The target is a MerR family transcriptional regulator from Rhodobacterales.

Target sequence: MSRYYSEEQLINAISRLTRQRLTRYLEHDFITPAHSEHGPRYGMADLTRLELICDLSDQFDLQDDAMGVVLSLIDQLHGVRAELRALMQVIDAQPDPQRRQIIAALKSRLG

Starting minibinder sequence: SEDAREVRRFLALAARVTDDPDEQRRLARAMLALFLALVATLRDKFEHGASGGGTLSEEEKAELNRFARRLARRQVFPDAERAVERELARQRRW

Co-folded model of the target and the binder:
């Protein structure tokens, strides 16, 4: 069952998130919530992303421009990880001799 | 160190985003952390795939680690450049 949060609920759920931080993140498009007749709605994916943004800000002390670069890189890498996960599942389904051949072929293409 | 190429590349990219040397270093560290996380993920996936439930020699593990790092560089360097170019385009509009 999917949960949706209002802005107030997000701020209460994430101790590091203030209204000022949330407003700044929305202005920079670091997060794009869904919209409803009753205003913006935030799902579990938005909550997870807000926690990540707060963690990155606290861990690396990034200004907004640098944060934008890092989040853009993360989003691109998530796409690559999904593609690699699909490829590894295909390889895992092969018998051992063919699996070793596939991995060897991948190594030669990068060599 | 073994990460010298990555550090050099990420600092050069960070210098395109900001003139503040402290901010450059913080951004480069964040990009390096992401690179290393990808390397770890790829290495673990390749080792699992290659072993088929068996045991790999230390030499085989080292080969897969080098492969994981090469693949990670080929992915991350262009992605990081695109992320920087997107930010520079945003800055020019304002």
């Amino acid at each position: 069952m999917s949960r949706y949060y209002s802005e107030e609920q997000l701020i209460n759920a994430i101790s590091r998130l203030t209204r000022q931080r949330l407003t700044r993140y929305l202005e920079h498009d670091f997060i794009t919530p869904a919209h409803s007749e009753h205003g913006p709605r935030y799902g579990m994916a938005d909550l997870t992303r807000l926690e990540l943004i707060c963690d990155l800000s606290d861990q690396f002390d990034l200004q907004d421009d640098a944060m934008g670069v890092v989040l853009s890189l993360i989003d691109q890498l998530h796409g690559v990880r999904a593609e690699l996960r699909a490829l590894m599942q295909v390889i895992d389904a092969q018998p051992d001799p063919q699996r070793r051949q596939i991995i060897a072929a991948l190594k030669s293409r990068l060599g | 160190s073994e990460d010298a190429r990555e550090v050099r590349r990420f600092l050069a990219l960070a210098a395109r985003v900001t003139d503040d040397p402290d901010e450059q270093r913080r951004l480069a560290r964040a990009m390096l952390a992401l690179f290393l996380a990808l390397v770890a993920t790829l290495r673990d996936k390749f080792e699992h795939g290659a072993s088929g439930g068996g045991t790999l020699s230390e030499e085989e593990k080292a080969e897969l680690n080098r492969f994981a790092r090469r693949l990670a560089r080929r992915q991350v360097f262009p992605d990081a450049e695109r992320a920087v170019e997107r930010e520079l385009a945003r800055q020019r509009r304002w």

Every structure and every effect on binding described here is a computed prediction, not a measurement.

## Mutant 1

Problem: Does the binder's glutamine 75 to isoleucine variant lose affinity for the target?

Solution: No, predicted affinity is preserved. Both side chains rest against target Val80 from the binder's third helix, so the more hydrophobic one finds no new partner. Binder Leu42 loses contact with target Leu84. The starting design remains the baseline.

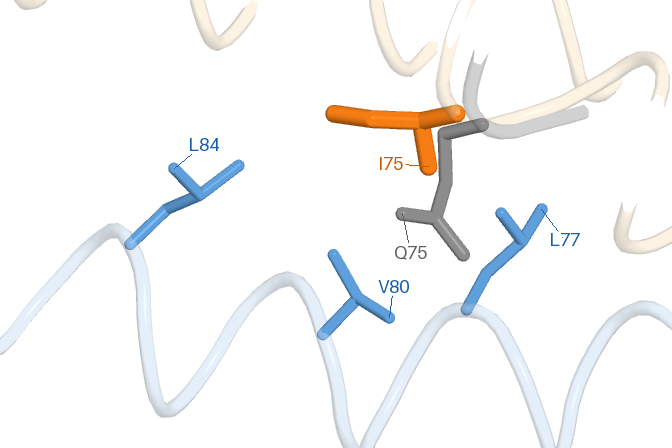
Glutamine 75 to isoleucine near target Leu77, Val80 and Leu84, with the old side chain gray, the new one orange and target residues blue. In every panel, a dashed line is a polar contact in that particular model; the discussion ignores those that don't recur across predictions.

## Mutant 2

Problem: Could glutamate 23 to serine, arginine 29 to isoleucine and alanine 80 to isoleucine give the binder a tighter hold?

Solution: No, the predicted hold is far looser. In the baseline, binder Glu23 hydrogen-bonds to the backbone of target Gln63, while binder Arg29 and Ala80 lie against target Phe60 and Leu73, respectively. The mutant cannot be placed reliably on the target, and no single substitution can be blamed. None is kept.

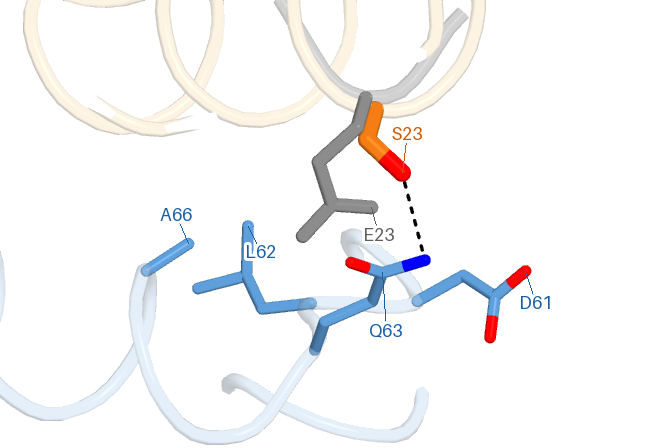
Glutamate 23 to serine, with target Asp61, Leu62, Gln63 and Ala66.

## Mutant 3

Problem: True or false: changing binder glutamate 23 to glycine strengthens binding.

Solution: False; predicted binding gets far weaker, and the baseline stands. Glycine removes the side chain that reaches from the second helix to target Gln63, and no dependable binding arrangement emerges. The lost contact may be responsible, as may glycine's tendency to destabilize helices.

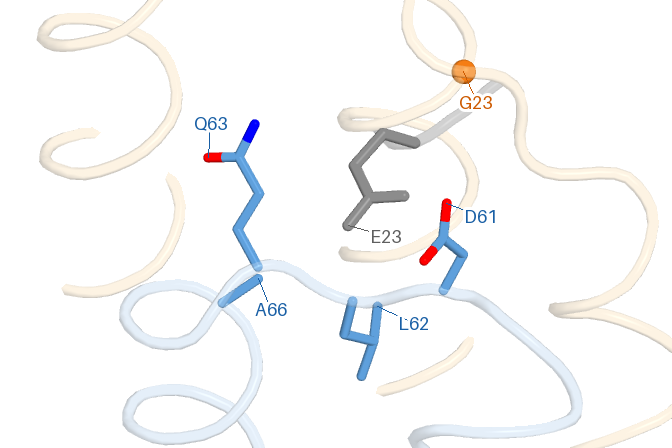
Glutamate 23 to glycine, with target Asp61, Leu62, Gln63 and Ala66.

## Mutant 4

Problem: Does the binder's glutamate 87 to glutamine variant lose affinity?

Solution: No, it gains predicted affinity and becomes the baseline. Glu87, on the binder's third helix, puts a negative charge beside the negative target Asp65. Glutamine keeps the packing against target Asp65 and Val69 and replaces that repulsion with a hydrogen bond, which probably explains the gain. Binder Arg90 also moves its salt bridge from target Asp65 to Asp29 and bonds to the backbone of target His28.

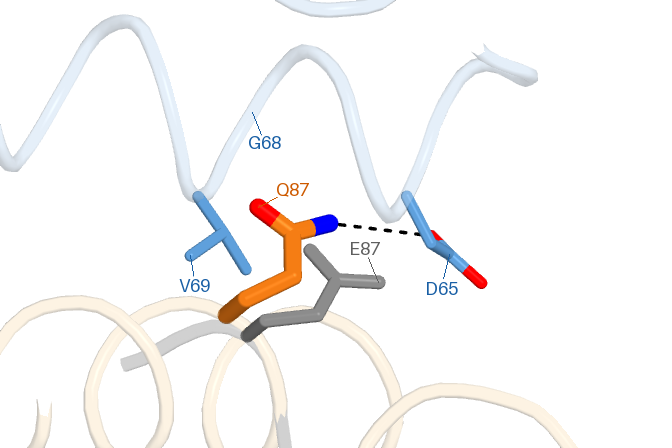
Glutamate 87 to glutamine, with target Asp65, Gly68 and Val69.

## Mutant 5

Problem: Could tryptophan 94 to arginine give the binder a tighter hold?

Solution: No, the modelled hold stays similar. Trp94, the binder's last residue, has no lasting contact with the target, whereas arginine forms a salt bridge with target Asp65. An ion pair at a flexible chain end may be worth little. Tryptophan stays.

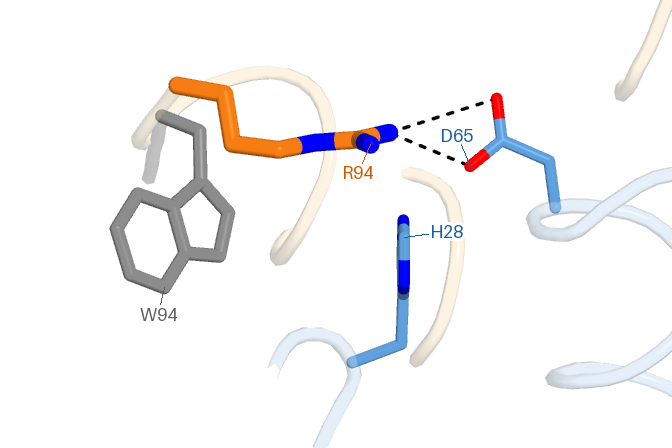
Tryptophan 94 to arginine, with target His28 and Asp65.

## Mutant 6

Problem: True or false: changing binder leucine 34 to serine, arginine 90 to glutamine and glutamine 91 to asparagine strengthens binding.

Solution: False; computed binding gets far weaker, so all three are dropped. In the baseline, binder Leu34 sits against target Leu73 and Ile74, binder Arg90 pairs with target Asp29, and binder Gln91 hydrogen-bonds to target Asp65. Shortening all three could undo hydrophobic and polar contacts together, but the mutant's placement is too uncertain to tell.

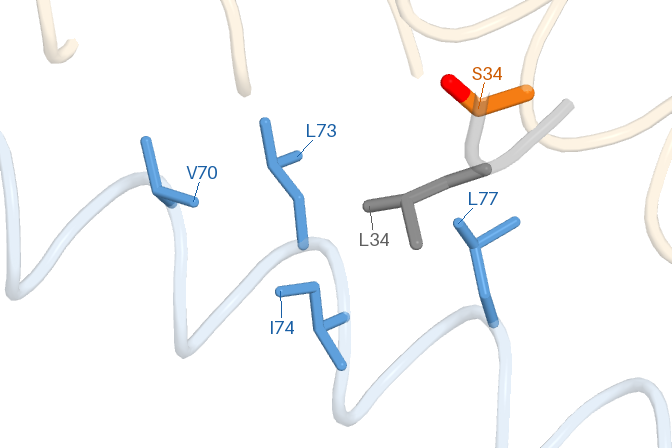
Leucine 34 to serine, with target Val70, Leu73, Ile74 and Leu77.

## Mutant 7

Problem: Does the binder lose affinity with alanine 37 to threonine, phenylalanine 67 to tryptophan and arginine 90 to isoleucine?

Solution: No, affinity is predicted to be preserved. Binder Thr37 finds no stable partner. Binder Trp67 keeps phenylalanine's contact with target Lys107 but not those with Leu106 and Leu110, and binder Ile90 gives up the links to target His28 and Asp29. Those links therefore seem dispensable. The baseline is unchanged.

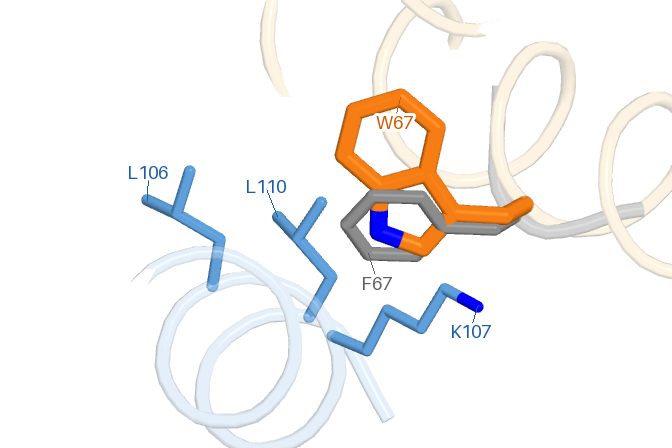
Phenylalanine 67 to tryptophan, with target Leu106, Lys107 and Leu110.

## Mutant 8

Problem: Could arginine 26 to tyrosine give the binder a tighter hold?

Solution: No, a far looser hold is predicted. Arg26, on the binder's second helix, lies along target Asp61 and hydrogen-bonds to its backbone. With tyrosine, the binder has no clear position on the target. A rigid, neutral ring probably suits this acidic loop less than a flexible, positive side chain does. Arginine stays.

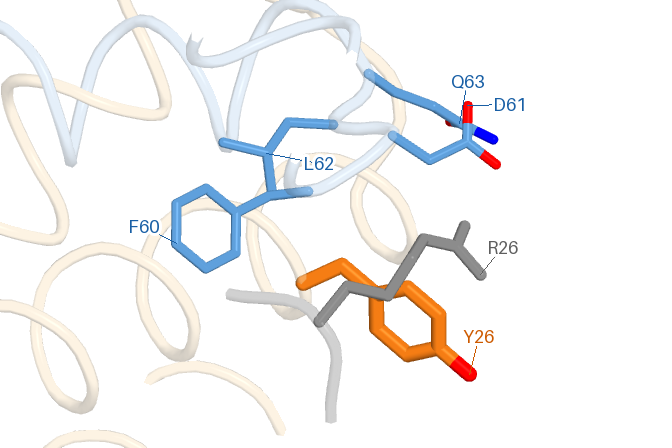
Arginine 26 to tyrosine, laid onto the baseline's pose, with target Phe60, Asp61, Leu62 and Gln63.

## Mutant 9

Problem: True or false: changing binder methionine 31 to phenylalanine and glutamine 87 to methionine strengthens binding.

Solution: False; modelled binding gets weaker, and neither is kept. Binder Phe31 still meets target Leu73 and also reaches Val69, which loses its contacts with binder Val17 and Leu27. Binder Met87 keeps its packing but lacks the hydrogen bond to target Asp65. Crowding by the ring, the missing bond or both could be responsible.

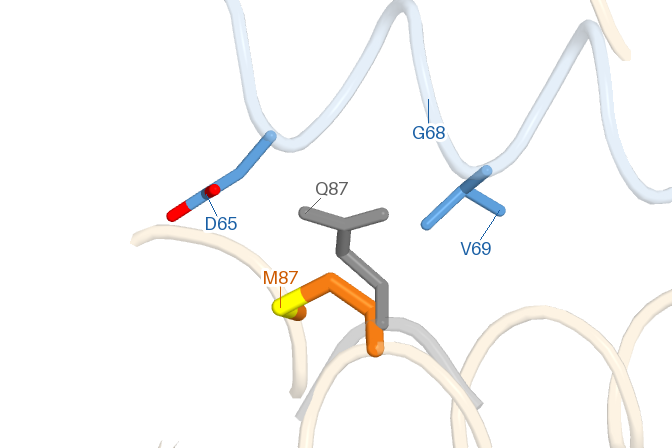
Glutamine 87 to methionine, with target Asp65, Gly68 and Val69.

## Mutant 10

Problem: Does the binder's glutamine 91 to histidine variant lose affinity?

Solution: No, computed affinity is preserved. Like glutamine, histidine touches target Asp65 and hydrogen-bonds to it, so either donor appears to serve at this end of the third helix. The baseline keeps glutamine.

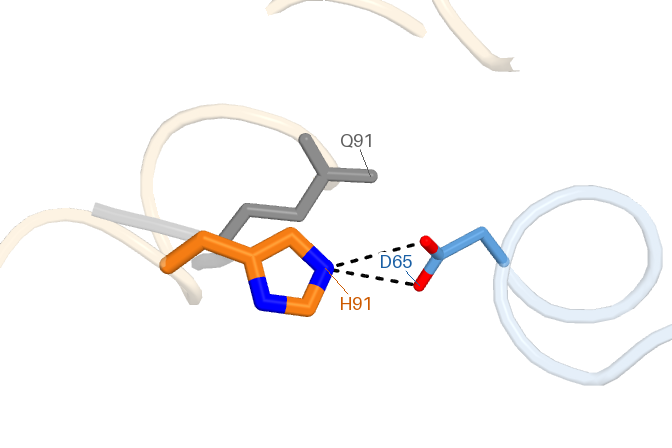
Glutamine 91 to histidine, with target Asp65.

## Mutant 11

Problem: Could glycine 49 to leucine and aspartate 79 to glutamine give the binder a tighter hold?

Solution: Yes, the predicted hold is tighter, and both join the baseline. Gly49, on the binder's second helix, only grazes the target, whereas leucine nestles against target Ile91, Asp92, Arg99 and Ile103, its backbone bonding to Arg99. Binder Gln79 retains aspartate's contacts with target Gln76, and binder Leu38 and Thr41 now engage target Arg81. The leucine packing is a plausible cause, though the two substitutions are not tested separately.

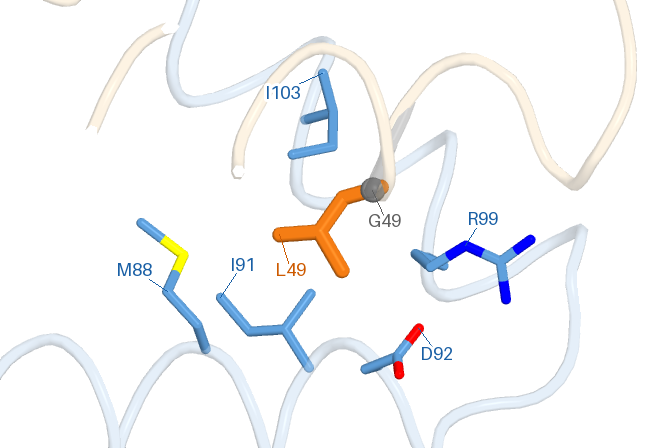
Glycine 49 to leucine, with target Met88, Ile91, Asp92, Arg99 and Ile103.

## Mutant 12

Problem: True or false: changing binder leucine 34 to serine and leucine 49 to alanine strengthens binding.

Solution: False; binding is predicted to weaken. Small, polar Ser34 on the binder only skims target Leu73 and Ile74. Binder Ala49 keeps the backbone bond to target Arg99 and the contact with Ile103, but falls short of target Ile91 and Asp92. Both substitutions shed hydrophobic packing, so either may contribute. Both leucines stay.

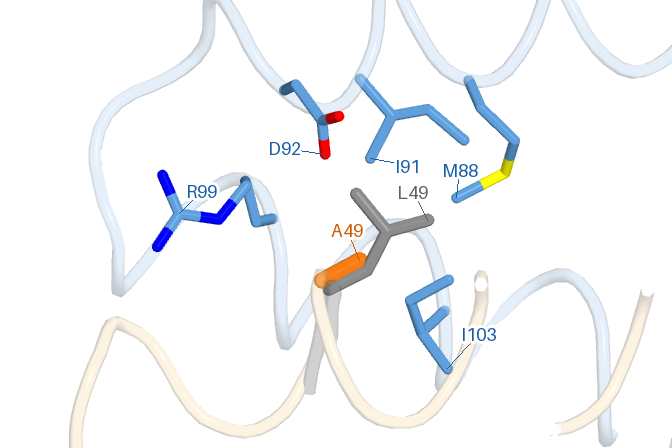
Leucine 49 to alanine, with target Met88, Ile91, Asp92, Arg99 and Ile103.

## Mutant 13

Problem: Does the binder's glutamine 79 to leucine variant lose affinity?

Solution: No, it gains modelled affinity and becomes the baseline. The hydrogen bond to target Gln76 comes from the binder's backbone, so it survives the substitution. Leucine also reaches from the third helix to target Leu77, and this added hydrophobic contact probably helps.

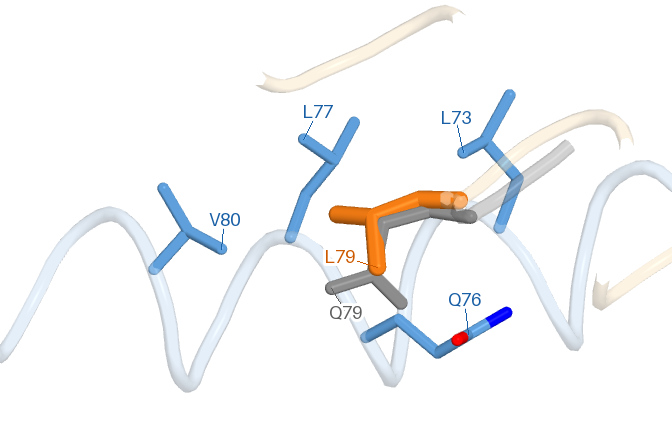
Glutamine 79 to leucine, with target Leu73, Gln76, Leu77 and Val80.

## Mutant 14

Problem: Could glutamate 23 to aspartate, glutamate 63 to lysine and arginine 90 to lysine give the binder a tighter hold?

Solution: No, the computed hold stays similar, and the baseline stands. Binder Asp23 still touches target Gln63 but loses the bond to its backbone. Binder Lys63 and Lys90 forfeit salt bridges to target Lys107 and Asp29, respectively, while binder Arg26 trades its bond to the backbone of target Asp61 for a salt bridge. That may compensate, or the lost links may matter little.

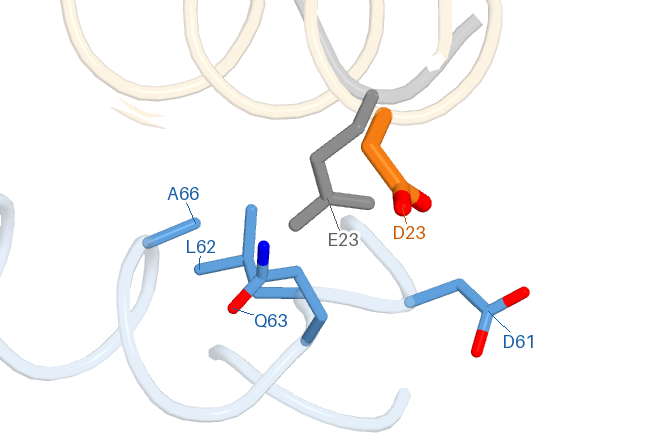
Glutamate 23 to aspartate, with target Asp61, Leu62, Gln63 and Ala66.

## Mutant 15

Problem: True or false: changing binder leucine 38 to phenylalanine, leucine 64 to threonine and leucine 79 to glutamine strengthens binding.

Solution: True, predicted binding improves, and all three enter the baseline. Binder Leu38 meets only target Arg81, while phenylalanine also covers target Leu77, Val80 and Leu84. Binder position 64 remains marginal beside target Lys107. Binder Gln79 keeps leucine's contacts, adding target Val80 and a side-chain hydrogen bond to target Gln76. Since leucine beats glutamine in mutant 13, the new ring is a plausible driver, but its effect is not isolated.

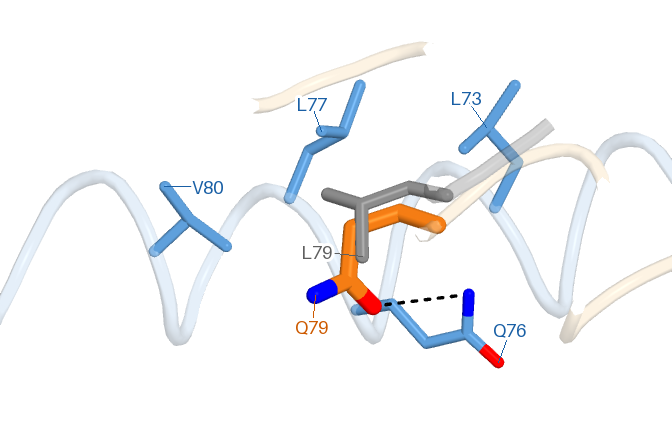
Leucine 79 to glutamine, with target Leu73, Gln76, Leu77 and Val80.

## Mutant 16

Problem: Does the binder lose affinity with glutamate 23 to tyrosine, methionine 31 to lysine and alanine 83 to histidine?

Solution: Yes, predicted affinity falls sharply, and none is kept. In the baseline, binder Glu23 fits against target Leu62, Gln63 and Ala66, and binder Met31 and Ala83 both touch target Leu73. A buried charge and two bulky rings could each disrupt this fit, but there is no trustworthy model of the mutant complex to distinguish them.

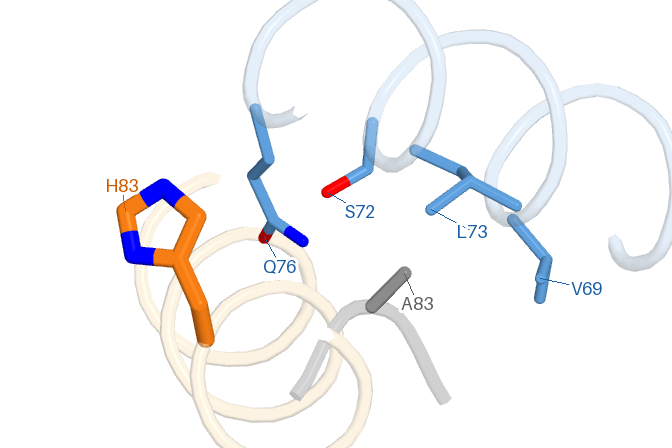
Alanine 83 to histidine, laid onto the baseline's pose, with target Val69, Ser72, Leu73 and Gln76.

## Mutant 17

Problem: Could alanine 37 to valine give the binder a tighter hold?

Solution: No, the hold is expected to stay similar. Binder Ala37 merely brushes target Arg81, and valine, like threonine earlier, makes no persistent contact. This second-helix position seems peripheral, and alanine stays.

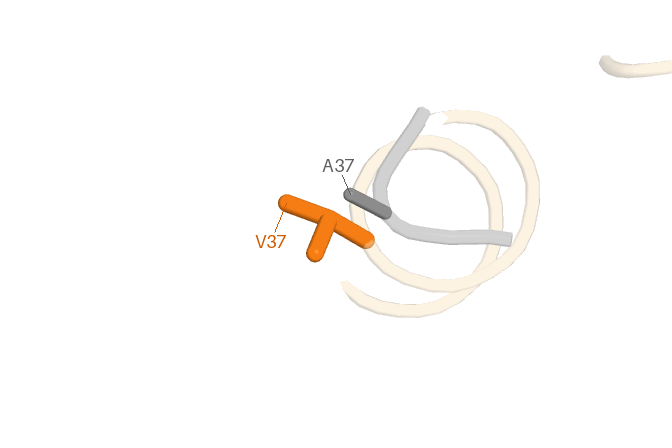
Alanine 37 to valine, with no target residue near enough to draw.

## Mutant 18

Problem: True or false: changing binder glutamate 23 to tyrosine, arginine 26 to tryptophan and valine 84 to isoleucine strengthens binding.

Solution: False; computed binding gets far weaker, and no convincing complex forms. Aromatic rings replace the binder residues that bond to the backbone of target Gln63 and Asp61, while isoleucine adds bulk beside target Val69. Mutants 3 and 8 suggest that disturbing the loop contacts is costly, though isoleucine could contribute. The baseline stands.

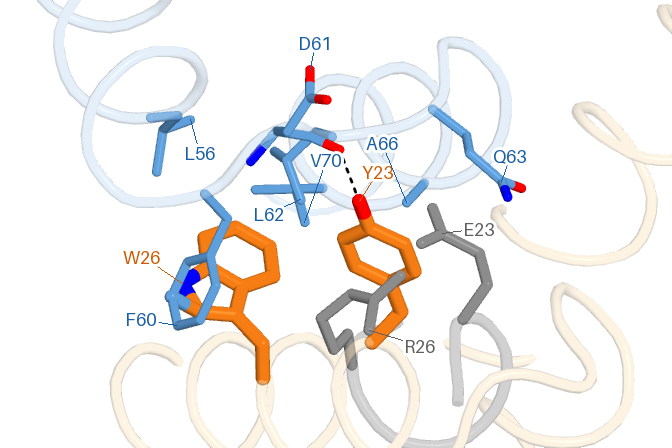
Glutamate 23 to tyrosine and arginine 26 to tryptophan, with target residues including Phe60, Asp61, Leu62 and Gln63.

## Mutant 19

Problem: Does the binder's arginine 29 to alanine variant lose affinity?

Solution: No, predicted affinity is preserved. Alanine gives up arginine's hydrogen bond to the backbone of target Gln59 but still rests on target Phe60, so the long side chain appears unnecessary here. The baseline keeps arginine.

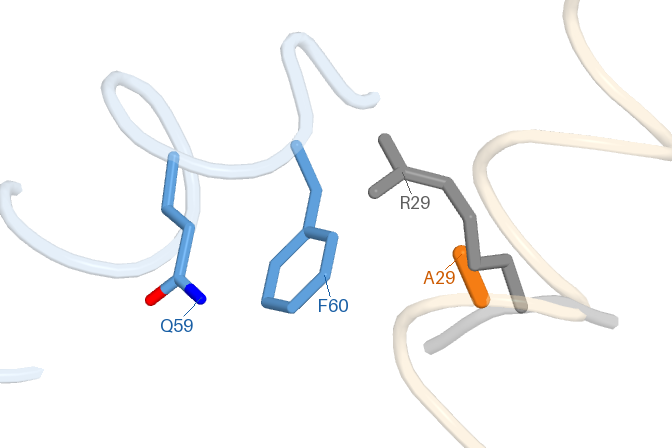
Arginine 29 to alanine, with target Gln59 and Phe60.

## What the target favors

The best design is mutant 15, predicted to bind far better than the start, with a confidently modelled interface. It carries leucine 38 to phenylalanine, glycine 49 to leucine, leucine 64 to threonine, aspartate 79 to glutamine and glutamate 87 to glutamine.

Final sequence: SEDAREVRRFLALAARVTDDPDEQRRLARAMLALFLAFVATLRDKFEHLASGGGTLSEEEKAETNRFARRLARRQVFPQAERAVERQLARQRRW

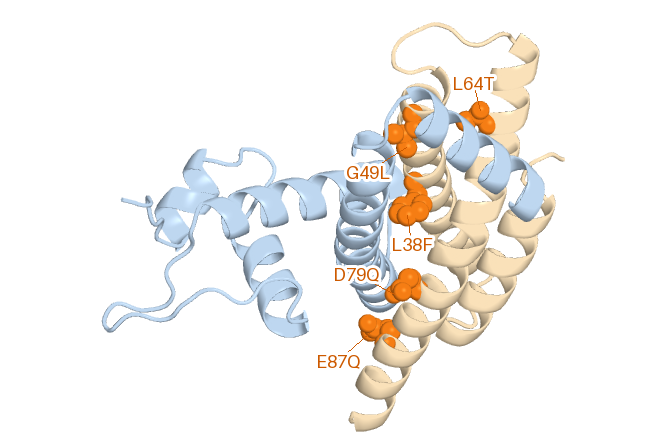
The final complex, with the target pale blue, the binder pale orange and side chains that differ from the start as orange spheres.

The predictions favor sizeable hydrophobic side chains along the binder's second helix: Met31 and Leu34 against target Leu73, Phe38 across target Leu77, Val80 and Leu84, and Leu49 against target Ile91 and Ile103. The evidence for these comes from combined substitutions. On the third helix, binder position 79 does well with leucine or glutamine when it reaches target Leu77.

At the polar end of the site, the predictions favor an acidic residue at binder position 23 and arginine at 26, facing the target's Asp61 to Gln63 loop. Beside target Asp65, they favor hydrogen-bond donors: glutamine at binder position 87, and glutamine or histidine at 91.

On the binder, they argue against a negative charge at 87, glycine at 23 and aromatic rings at 26. Less certainly, they disfavor serine or tyrosine at 23, small residues at 34 and 49, lysine or phenylalanine at 31, and extra bulk at 80 and 83. Binder positions 29, 37 and 75 tolerate some change, and outlying salt bridges from 63, 90 and 94 appear to add little predicted affinity.